# Varying a nanobody against ENPP4

Our target was human ENPP4: LPPKLLLVSFDGFRADYLKNYEFPHLQNFIKEGVLVEHVKNVFITKTFPNHYSIVTGLYEESHGIVANSMYDAVTKKHFSDSNDKDPFWWNEAVPIWVTNQLQENRSSAAAMWPGTDVPIHDTISSYFMNYNSSVSFEERLNNITMWLNNSNPPVTFATLYWEEPDASGHKYGPEDKENMSRVLKKIDDLIGDLVQRLKMLGLWENLNVIITSDHGMTQCSQDRLINLDSCIDHSYYTLIDLSPVAAILPKINRTEVYNKLKNCSPHMNVYLKEDIPNRFYYQHNDRIQPIILVADEGWTIVLNESSQKLGDHGYDNSLPSMHPFLAAHGPAFHKGYKHSTINIVDIYPMMCHILGLKPHPNNGTFGHTKCLLVDQWCI

Our starting nanobody, numbered sequentially rather than by an antibody scheme, was: EVQLVESGGGVVQPGRSLRLSCAASGFTVSSNWMGWVRQAPGKGLEWIGDIYSGGSRFYNPSLKSLVTISRDDSTNTLYLQMNSLRAEDTAIYYCATGKDYYSLAYDIWGKGTLVTVSS

Predicted starting complex, target first:
Amino acid sequence: LPPKLLLVSFDGFRADYLKNYEFPHLQNFIKEGVLVEHVKNVFITKTFPNHYSIVTGLYEESHGIVANSMYDAVTKKHFSDSNDKDPFWWNEAVPIWVTNQLQENRSSAAAMWPGTDVPIHDTISSYFMNYNSSVSFEERLNNITMWLNNSNPPVTFATLYWEEPDASGHKYGPEDKENMSRVLKKIDDLIGDLVQRLKMLGLWENLNVIITSDHGMTQCSQDRLINLDSCIDHSYYTLIDLSPVAAILPKINRTEVYNKLKNCSPHMNVYLKEDIPNRFYYQHNDRIQPIILVADEGWTIVLNESSQKLGDHGYDNSLPSMHPFLAAHGPAFHKGYKHSTINIVDIYPMMCHILGLKPHPNNGTFGHTKCLLVDQWCI
Amino acid sequence: EVQLVESGGGVVQPGRSLRLSCAASGFTVSSNWMGWVRQAPGKGLEWIGDIYSGGSRFYNPSLKSLVTISRDDSTNTLYLQMNSLRAEDTAIYYCATGKDYYSLAYDIWGKGTLVTVSS
């Protein structure tokens, strides 16, 4: 049988939720598969960039999706989560579903994964859903399993995206044990439904399944606001993105704008683009603005207004609160193996190996994930 | 011991709607997957749909627009809503479940409730 892979993301699933809440269905999945307890994601720790890093193996500066909100000064194009369909934004990299779709006697399918409803390099998965957050998990799962089971040429790579626990994490904050327990129990039930559906359809024994996430979540507070309007007038810059990483396009001399911002708050770092720490791998793309502001964990940059969010993400990718997990099960994976840490960019070369695809140049290290795989020597 | 008891069957005119109930005892309806199956006179069993513990629902594609499966955890009851009934929907309707959540088969069945769609 041809190798098949289903990649699932539950948005905003912080790694330590696994040890702080009960997950009977996910624990059964892990017991018969593998767990990576922490995945070090890419900076900035936002949804669109990290989902694209998973499927390209590239840092954000290299794949070009550098934030959830972007601006290109030459073309005057804007990118946002409501305006994300122009292939211009996505074409700086080749995601794994495009590479897979182009193979002889194979196809790809997608249920809502970021970028999968865009033709990238003039290629789109044979089966996909246009993004619509109102579509239930069961409809997404029904479509994906139907396509995995009944397509010609066969679907060998499929993606499935769900908005929780990110939405609830923003609404309640990760410290709200009562509400987050209810949300996470429902997610565990959905994982149980996923596994049971795959078993009932006869897919379970021969399908590789990865369950992962893009980032975690940290607690915010009305006591931790950085009021940008108190430091600089709006007329001096164009605001491309606000919090927790603000993207500042100066309207006057860049040095003047920097000097107005550098002492704005002890809870915010202000970087000229060339001074962004090398460890972020977040410098070498024209979509990264000339000045960025990086708030400390749990601090929110605002424009003279209160914040409605009780949890947020986007912070420094060294923070454990920003890290998701990865679990996997299937014929390619060991049974009952735990691993401490990988980089999120390592997932791509591992997936290419499982599918027998030649990876494009990327930032991942196959050696970091080879101990998860039954066909590899591991020390 | 797990038991399933269907009710709500009877004679109904074409074009009308009907809701069947399945009362469960010996387990919580939200802790397992459950399904509805029907058998028309002289025909084999026809799968209608399943509901899983997380609430995901999957239907026979030929019936998807005509039926809705739901459950009420407070009364431990599974429901089948059927709309725009036709004579060919005349059948004995069963609810069923596996012996546990991970079972691949309907192991436990109710006795069924007869629905007759008669013009």
């Amino acid at each position: 049988l041809p190798p098949k892979l289903l990649l699932v993301s539950f948005d905003g699933f912080r790694a330590d939720y696994l040890k702080n809440y009960e997950f009977p269905h996910l624990q059964n999945f892990i017991k018969e598969g593998v767990l990576v307890e922490h995945v070090k994601n890419v900076f900035i720790t936002k949804t669109f960039p990290n989902h694209y890093s998973i499927v390209t193996g590239l840092y954000e500066e290299s794949h070009g999706i550098v934030a959830n909100s972007m601006y290109d000064a030459v073309t005057k194009k804007h990118f946002s989560d409501s305006n994300d369909k122009d292939p211009f934004w996505w074409n700086e990299a080749v995601p794994i579903w495009v590479t897979n779709q182009l193979q002889e006697n194979r196809s790809s399918a997608a249920a809502m994964w970021p970028g999968t409803d865009v033709p990238i390099h003039d290629t789109i998965s044979s089966y996909f859903m246009n993004y619509n957050s109102s579509v239930s998990f069961e409809e997404r799962l029904n479509n994906i399993t139907m396509w995995l089971n009944n397509s010609n040429p066969p679907v060998t790579f499929a993606t499935l995206y769900w908005e929780e626990p990110d939405a609830s994490g923003h609404k309640y904050g990760p410290e709200d044990k009562e509400n987050m327990s209810r949300v996470l129990k429902k997610i565990d039930d959905l994982i149980g439904d996923l596994v049971q559906r795959l078993k009932m359809l006869g897919l379970w024994e021969n399908l590789n399944v990865i369950i992962t996430s893009d980032h975690g979540m940290t607690q915010c507070s009305q006591d931790r606001l950085i009021n940008l309007d108190s430091c600089i007038d709006h007329s001096y810059y164009t605001l491309i993105d606000l919090s927790p990483v603000a993207a500042i396009l100066p309207k006057i001399n860049r040095t003047e704008v920097y000097n107005k911002l550098k002492n704005c708050s002890p809870h915010m770092n202000v970087y000229l683009k060339e001074d962004i720490p090398n460890r972020f791998y977040y410098q070498h793309n024209d979509r990264i603005q000339p000045i960025i502001l990086v708030a400390d964990e749990g601090w929110t940059i605002v424009l003279n207004e209160s914040s409605q969010k009780l949890g947020d993400h986007g912070y420094d990718n060294s923070l454990p609160s920003m890290h998701p997990f990865l679990a996997a099960h299937g014929p390619a994976f060991h049974k009952g193996y735990k691993h401490s840490t990988i980089n999120i960019v390592d997932i791509y070369p591992m997936m290419c190996h499982i599918l027998g695809l030649k990876p494009h140049p990327n930032n991942g290290t196959f050696g970091h994930t080879k101990c998860l795989l039954v066909d590899q020597w591991c020390i | 011991e797990v038991q399933l008891v269907e009710s709500g069957g009877g004679v109904v005119q074409p074009g009308r709607s009907l809701r069947l109930s399945c009362a469960a005892s010996g387990f919580t309806v939200s802790s397992n997957w459950m399904g509805w199956v029907r058998q028309a006179p002289g025909k084999g069993l026809e799968w209608i749909g399943d509901i899983y513990s997380g609430g995901s629902r999957f239907y026979n594609p030929s019936l998807k627009s005509l039926v809705t499966i739901s459950r009420d955890d407070s009364t431990n009851t599974l429901y089948l809503q059927m709309n725009s009934l036709r004579a060919e929907d005349t059948a004995i309707y069963y609810c069923a479940t596996g012996k546990d959540y991970y079972s691949l088969a309907y192991d436990i069945w109710g006795k069924g409730t007869l629905v007759t769609v008669s013009s």

Every structure and effect described here came from computational prediction, and none was measured.

## The flanks of CDR3 and the neighbouring loops

We began with Y106F, at a CDR3 tyrosine that had no stable contact with ENPP4. Against the target, this variant was predicted to perform on par with the starting design, which remained the current lead. Phe106 made no lasting contact either, so the hydroxyl seemed dispensable.

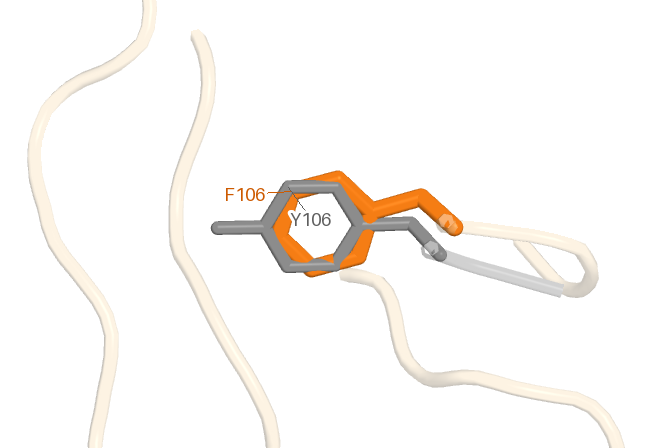
Nanobody mutation Y106F, with the old side chain gray and the new one orange; target residues, blue in close-ups, were too distant to draw. Dashes in these pictures mark polar contacts in a single prediction; a bond that most other predictions lack is treated as absent in the text.

Next came G98T+Y106F, at two CDR3 positions without steady target contacts. Predicted binding worsened sharply, and the nanobody could no longer be placed with confidence. Since Y106F alone had been neutral, threonine was the likely cause, perhaps because its branched side chain disturbed the base of the loop.

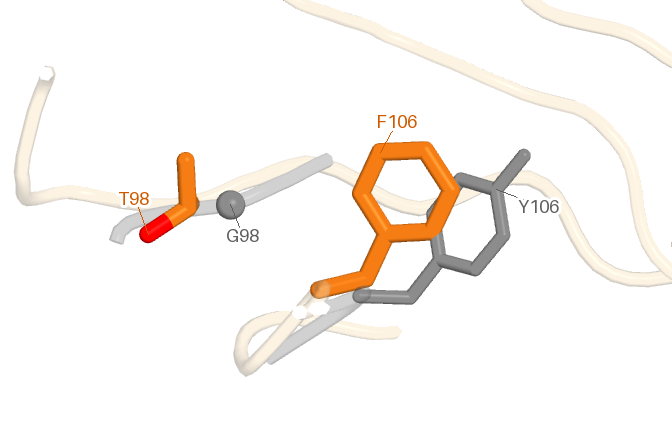
G98T+Y106F, with no target residue near enough to show.

W33S+G54K took us to the other loops. In CDR1, Trp33 had rested against the target's Gln196 and Met200, while in CDR2 the Gly54 backbone had hydrogen-bonded to its Asp193. When these mutations were introduced, the modelled complex was far weaker, with no reliable arrangement. Losing a broad aromatic surface could have done that, as could straining a glycine turn, and we couldn't separate the two.

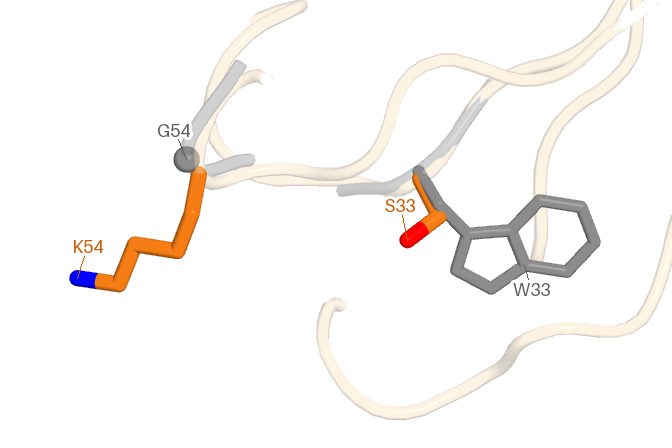
W33S+G54K, with the old binder overlaid on the new pose and no target residue within drawing range.

G98P+Y106F returned to the two CDR3 positions that lacked stable contacts. The prediction marked this as probably a better binder, and it became the current lead. Neither new residue engaged the target, and the nanobody's Tyr101 even lost a backbone hydrogen bond to the target's Gln196, so the contacts didn't explain the gain. With Y106F neutral alone, proline was the likelier contributor, possibly by restraining the loop in a way threonine could not.

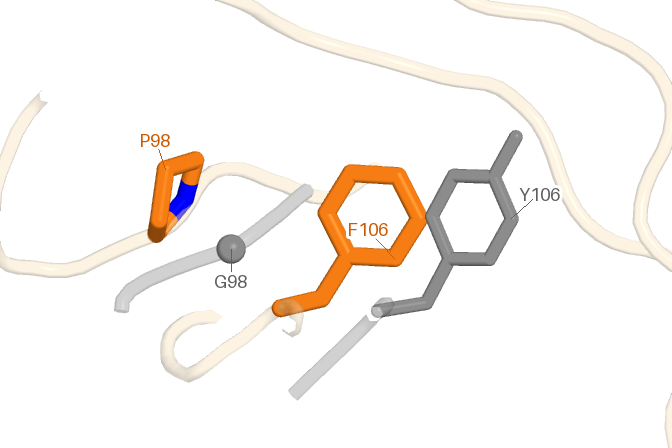
G98P+Y106F, with no target residue close enough to appear.

## CDR2 and the middle of CDR3

Then we had S53Y+Y102Q. Ser53 had offered a backbone hydrogen bond to the target's Asp193. Tyr102 had hydrogen-bonded to the target's His25 and lain against His25, Val195, Gln196 and Lys199. Basically, the pair pushed predicted binding upward, and both mutations joined the current lead.

Tyr53 kept the backbone bond, spread across the target's His25, Asp189, Gly192 and Gln196, and hydrogen-bonded to Gln196. Gln102 only grazed Lys199. A glycine in a helix, like Gly192, leaves room for a flat ring, so the new tyrosine plausibly more than repaid the contacts given up in CDR3, although neither mutation was tested alone.

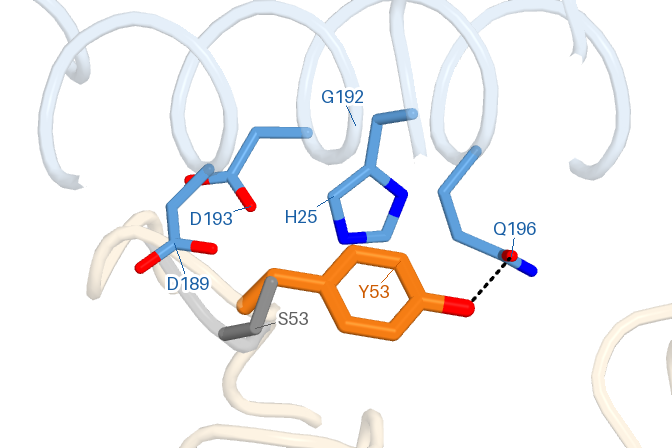
S53Y beside the target's His25, Asp189, Gly192, Asp193 and Gln196.

In W33F+P98G+Q102E, the outgoing tryptophan had covered the target's Gln196 and Met200, the proline had no steady partner, and the glutamine had brushed Lys199. This variant performed about as well as the current lead in the prediction and wasn't kept. Phe33 just reached Gln196, Gly98 stayed out of contact, and Glu102 formed no salt bridge with Lys199. New hydrogen bonds from CDR3 to the target's Asn28 and Gln196 may have offset the lost packing.

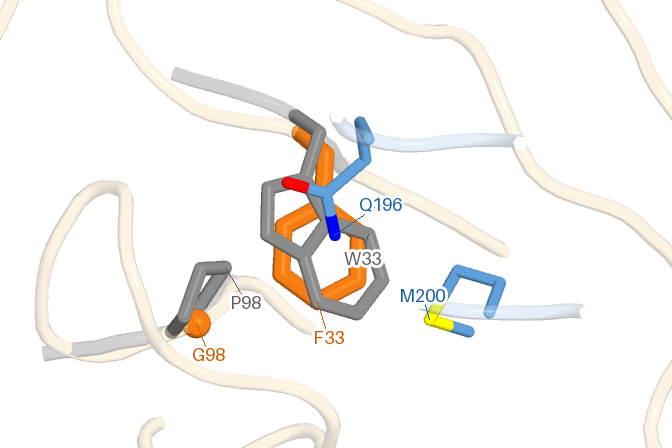
W33F+P98G, shown with the target's Gln196 and Met200.

G35S+R57K+Q102E replaced a glycine with no stable contact, an arginine salt-bridged to the target's Glu138, and that same glutamine near Lys199. Computed binding worsened, so the current lead stayed. Lys57 preserved the arginine's contacts, while Ser35 and Glu102 held none. Elsewhere, the nanobody's Leu104 came away from the target's Lys199 and Met200. That might have accounted for the decline, but we couldn't assign it to one mutation.

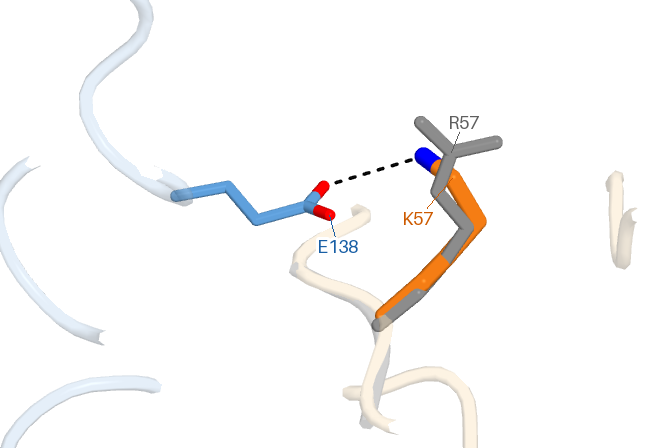
R57K next to the target's Glu138.

What about Y53A+P98G+Q102Y? Tyr53 had covered the target patch around Gly192, Pro98 had no regular contact, and Gln102 had skimmed the target's Lys199. With these mutations, the predicted complex was much weaker. The nanobody shifted, and Ala53 made only glancing contact with Asp193. The restored Tyr102 reached the target's His25, Val195 and Lys199, but apparently couldn't substitute for a ring in CDR2.

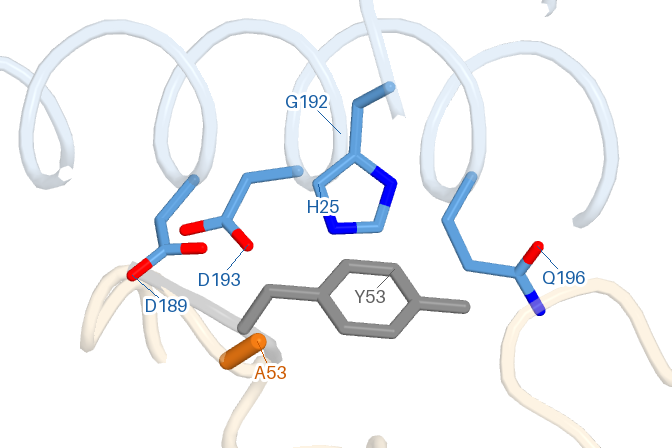
Y53A among the target's His25, Asp189, Gly192, Asp193 and Gln196.

## CDR3 along His25 and Lys199 of the target

Y101Q+S103N changed a tyrosine that had leaned on and hydrogen-bonded to the target's His25, and a serine in faint contact with its Gln196. The prediction read as probably a neutral change, and the current lead stood. Gln101 scarcely met Gln196, Asn103 had no steady partner, and Tyr53 lost its hold on Gln196. A new hydrogen bond from the nanobody's Gln102 to the target's Lys199 may have compensated.

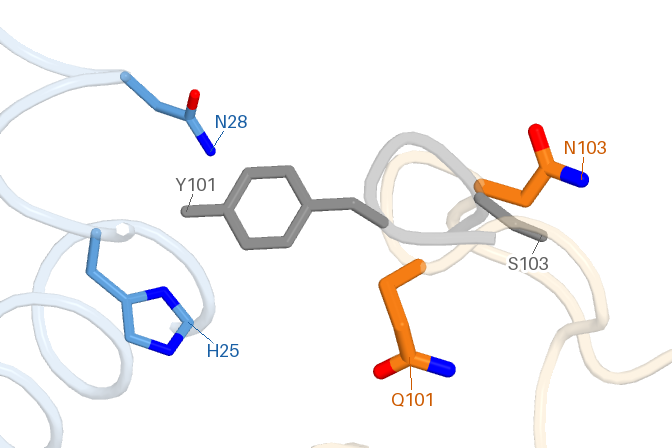
Y101Q+S103N, with the target's His25 and Asn28.

Next was P98G+Q102S+L104I. Pro98 had no lasting contact, Gln102 had lightly touched the target's Lys199, and Leu104 had nestled against its Lys199 and Met200. Basically, this combination moved expected binding upward, and it became the current lead.

Gly98 and Ser102 made no stable contacts, and Ile104 retained only Lys199. The additions lay elsewhere: the nanobody's Ser31 now hydrogen-bonded to the target's Lys185 and Asp189, and Tyr101 met the target's Pro24 while losing its hydrogen bond to His25. Perhaps the reshaped CDR3 let CDR1 settle closer, though no single mutation could take the credit.

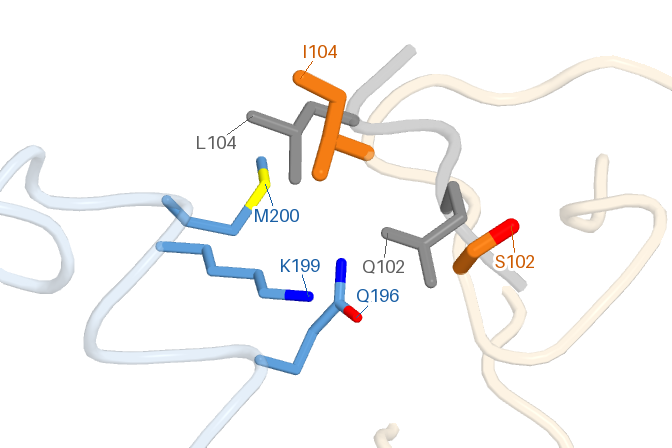
Q102S+L104I near the target's Gln196, Lys199 and Met200.

## Position 53 and the loops around it

Y53S+S102Y+I104Y replaced the ring over the target's Gly192, a serine with no steady partner, and the isoleucine against the target's Lys199. This variant was predicted to perform far worse than the current lead. Ser53 only brushed the target's His25 and Asp193, while Tyr102 found its Asn28 and Tyr104 its Lys199 and Met200. Ser31 lost its hydrogen bonds. Extra aromatic surface in CDR3 seemed a poor exchange for those CDR1 and CDR2 contacts.

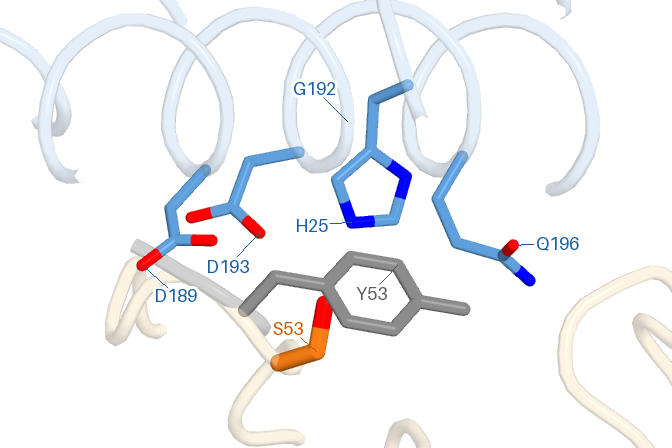
Y53S facing the target's His25, Asp189, Gly192, Asp193 and Gln196.

S31H+W33S+Y53N altered residues along one target helix, where Ser31 had bonded to Lys185 and Asp189, Trp33 had covered Gln196 and Met200, and Tyr53 had lain between them. Modelled binding fell steeply, and no trustworthy placement emerged. Removing both rings while changing a hydrogen-bonding partner probably left too little to hold that helix.

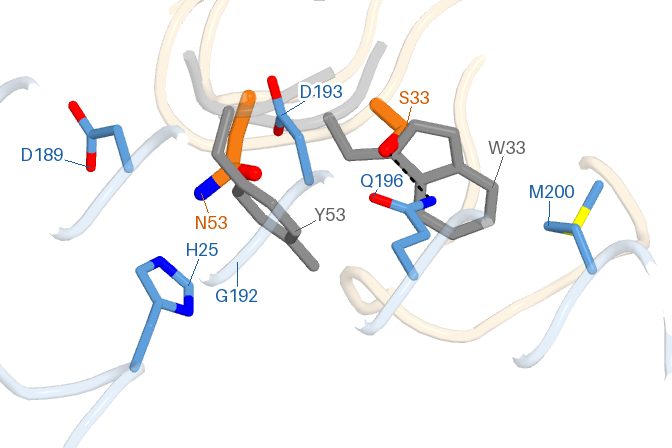
W33S+Y53N with the target's His25, Asp189, Gly192, Asp193, Gln196 and Met200.

Y53V+S102Y+I104L again changed the tyrosine over the target's Gly192, the unengaged Ser102, and the isoleucine beside the target's Lys199. When these went in, the computed complex was far weaker, and its geometry was too uncertain to interpret. Leucine at 104 had served in earlier leads, so suspicion fell more on the other mutations. Valine, though hydrophobic, presumably lacked tyrosine's reach.

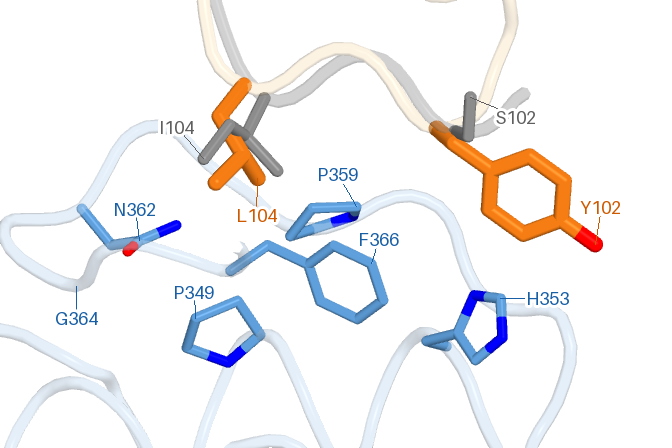
S102Y+I104L, with the old binder overlaid on the new pose, beside the target's Pro349, His353, Pro359, Asn362, Gly364 and Phe366.

In N32A+Y53R+S102Y, only the outgoing Tyr53 had made steady contacts, across the target's His25 and the helix around Gly192. The prediction pointed to a probably much poorer binder, with no dependable pose. Arginine might have looked a good match for the target's Asp189 and Asp193, but in this combination its charge didn't appear to replace the ring.

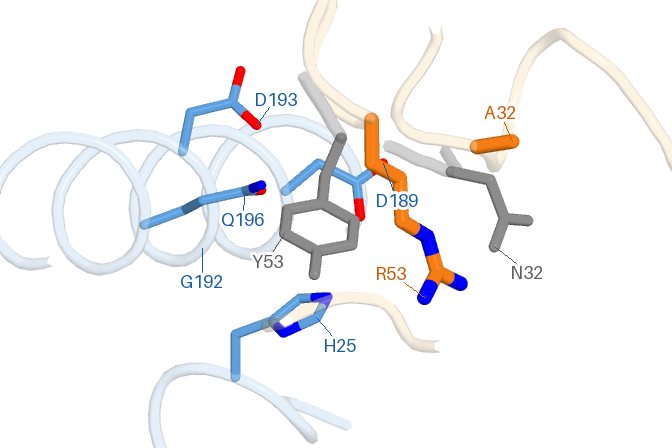
N32A+Y53R alongside the target's His25, Asp189, Gly192, Asp193 and Gln196.

Y53S+S102Y+I104R exchanged that same ring over Gly192, the contact-free Ser102, and the isoleucine resting on the target's Lys199. Basically, it drove predicted binding far downward. On the target, Ser53 hardly reached Asp193, Tyr102 bonded to Asn28 and leaned on Lys199, and Arg104 lay against Met200. Ser31 again lost its hydrogen bonds, suggesting that new CDR3 contacts couldn't make up for a looser fit of the other loops.

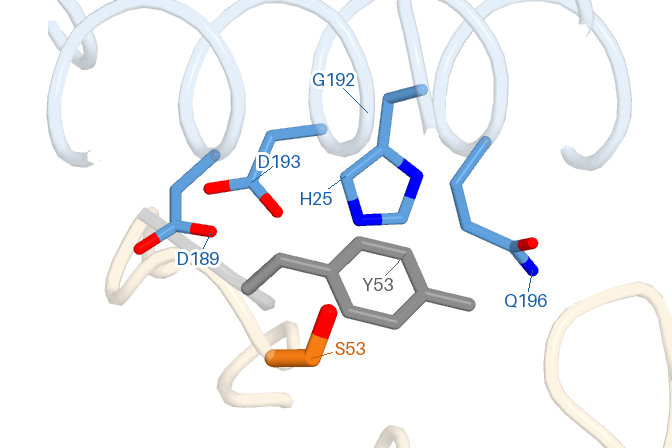
Y53S in this variant, with the target's His25, Asp189, Gly192, Asp193 and Gln196.

## The whole interface

The best design overall came from the P98G+Q102S+L104I variant and differed from the start by S53Y+Y102S+L104I+Y106F. It was predicted to bind far better than the starting nanobody, with moderate confidence in its interface.

Its sequence was: EVQLVESGGGVVQPGRSLRLSCAASGFTVSSNWMGWVRQAPGKGLEWIGDIYYGGSRFYNPSLKSLVTISRDDSTNTLYLQMNSLRAEDTAIYYCATGKDYSSIAFDIWGKGTLVTVSS

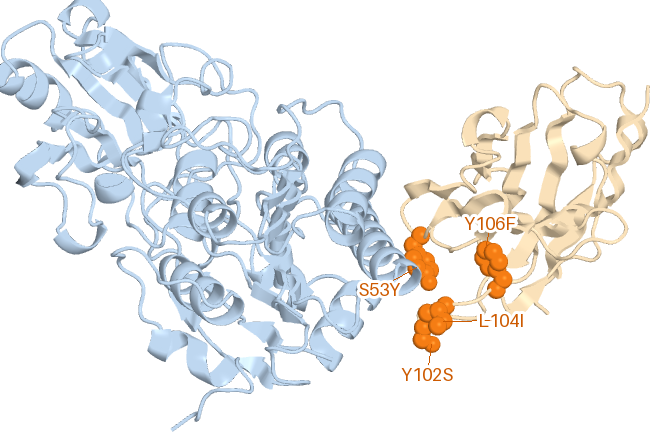
The whole final complex, with the target pale blue, the nanobody pale orange, and side chains that differ from the start as orange spheres.

So what did this helical face of ENPP4 want? The predictions favored a grip centred on CDR2, with the backbone of residues 53 to 56 and the Ser56 hydroxyl hydrogen-bonding to the target's Asp193. Aromatic Tyr52 and Phe58 lay against the target's Arg197, and a positive side chain at 57 paired with its Glu138. Positions 52, 55, 56 and 58 were never varied, so their roles rested on modelled contacts alone.

They also favored tyrosine at 53, over the target's Gly192, together with a modest polar residue at 102. Around that core, the best design used Ser31 for hydrogen bonds, an aromatic ring at 33 against the target's Gln196, and an aliphatic side chain at 104 against its Lys199. Positions 101, 103 and 106 appeared more forgiving.

The predictions argued against threonine at 98, where glycine and proline were both accommodated, and against combinations that put serine at 33. Above all, they favored keeping Tyr53. Every variant that replaced it fared far worse, although each also restored Tyr102 or removed Trp33, so its contribution was never isolated.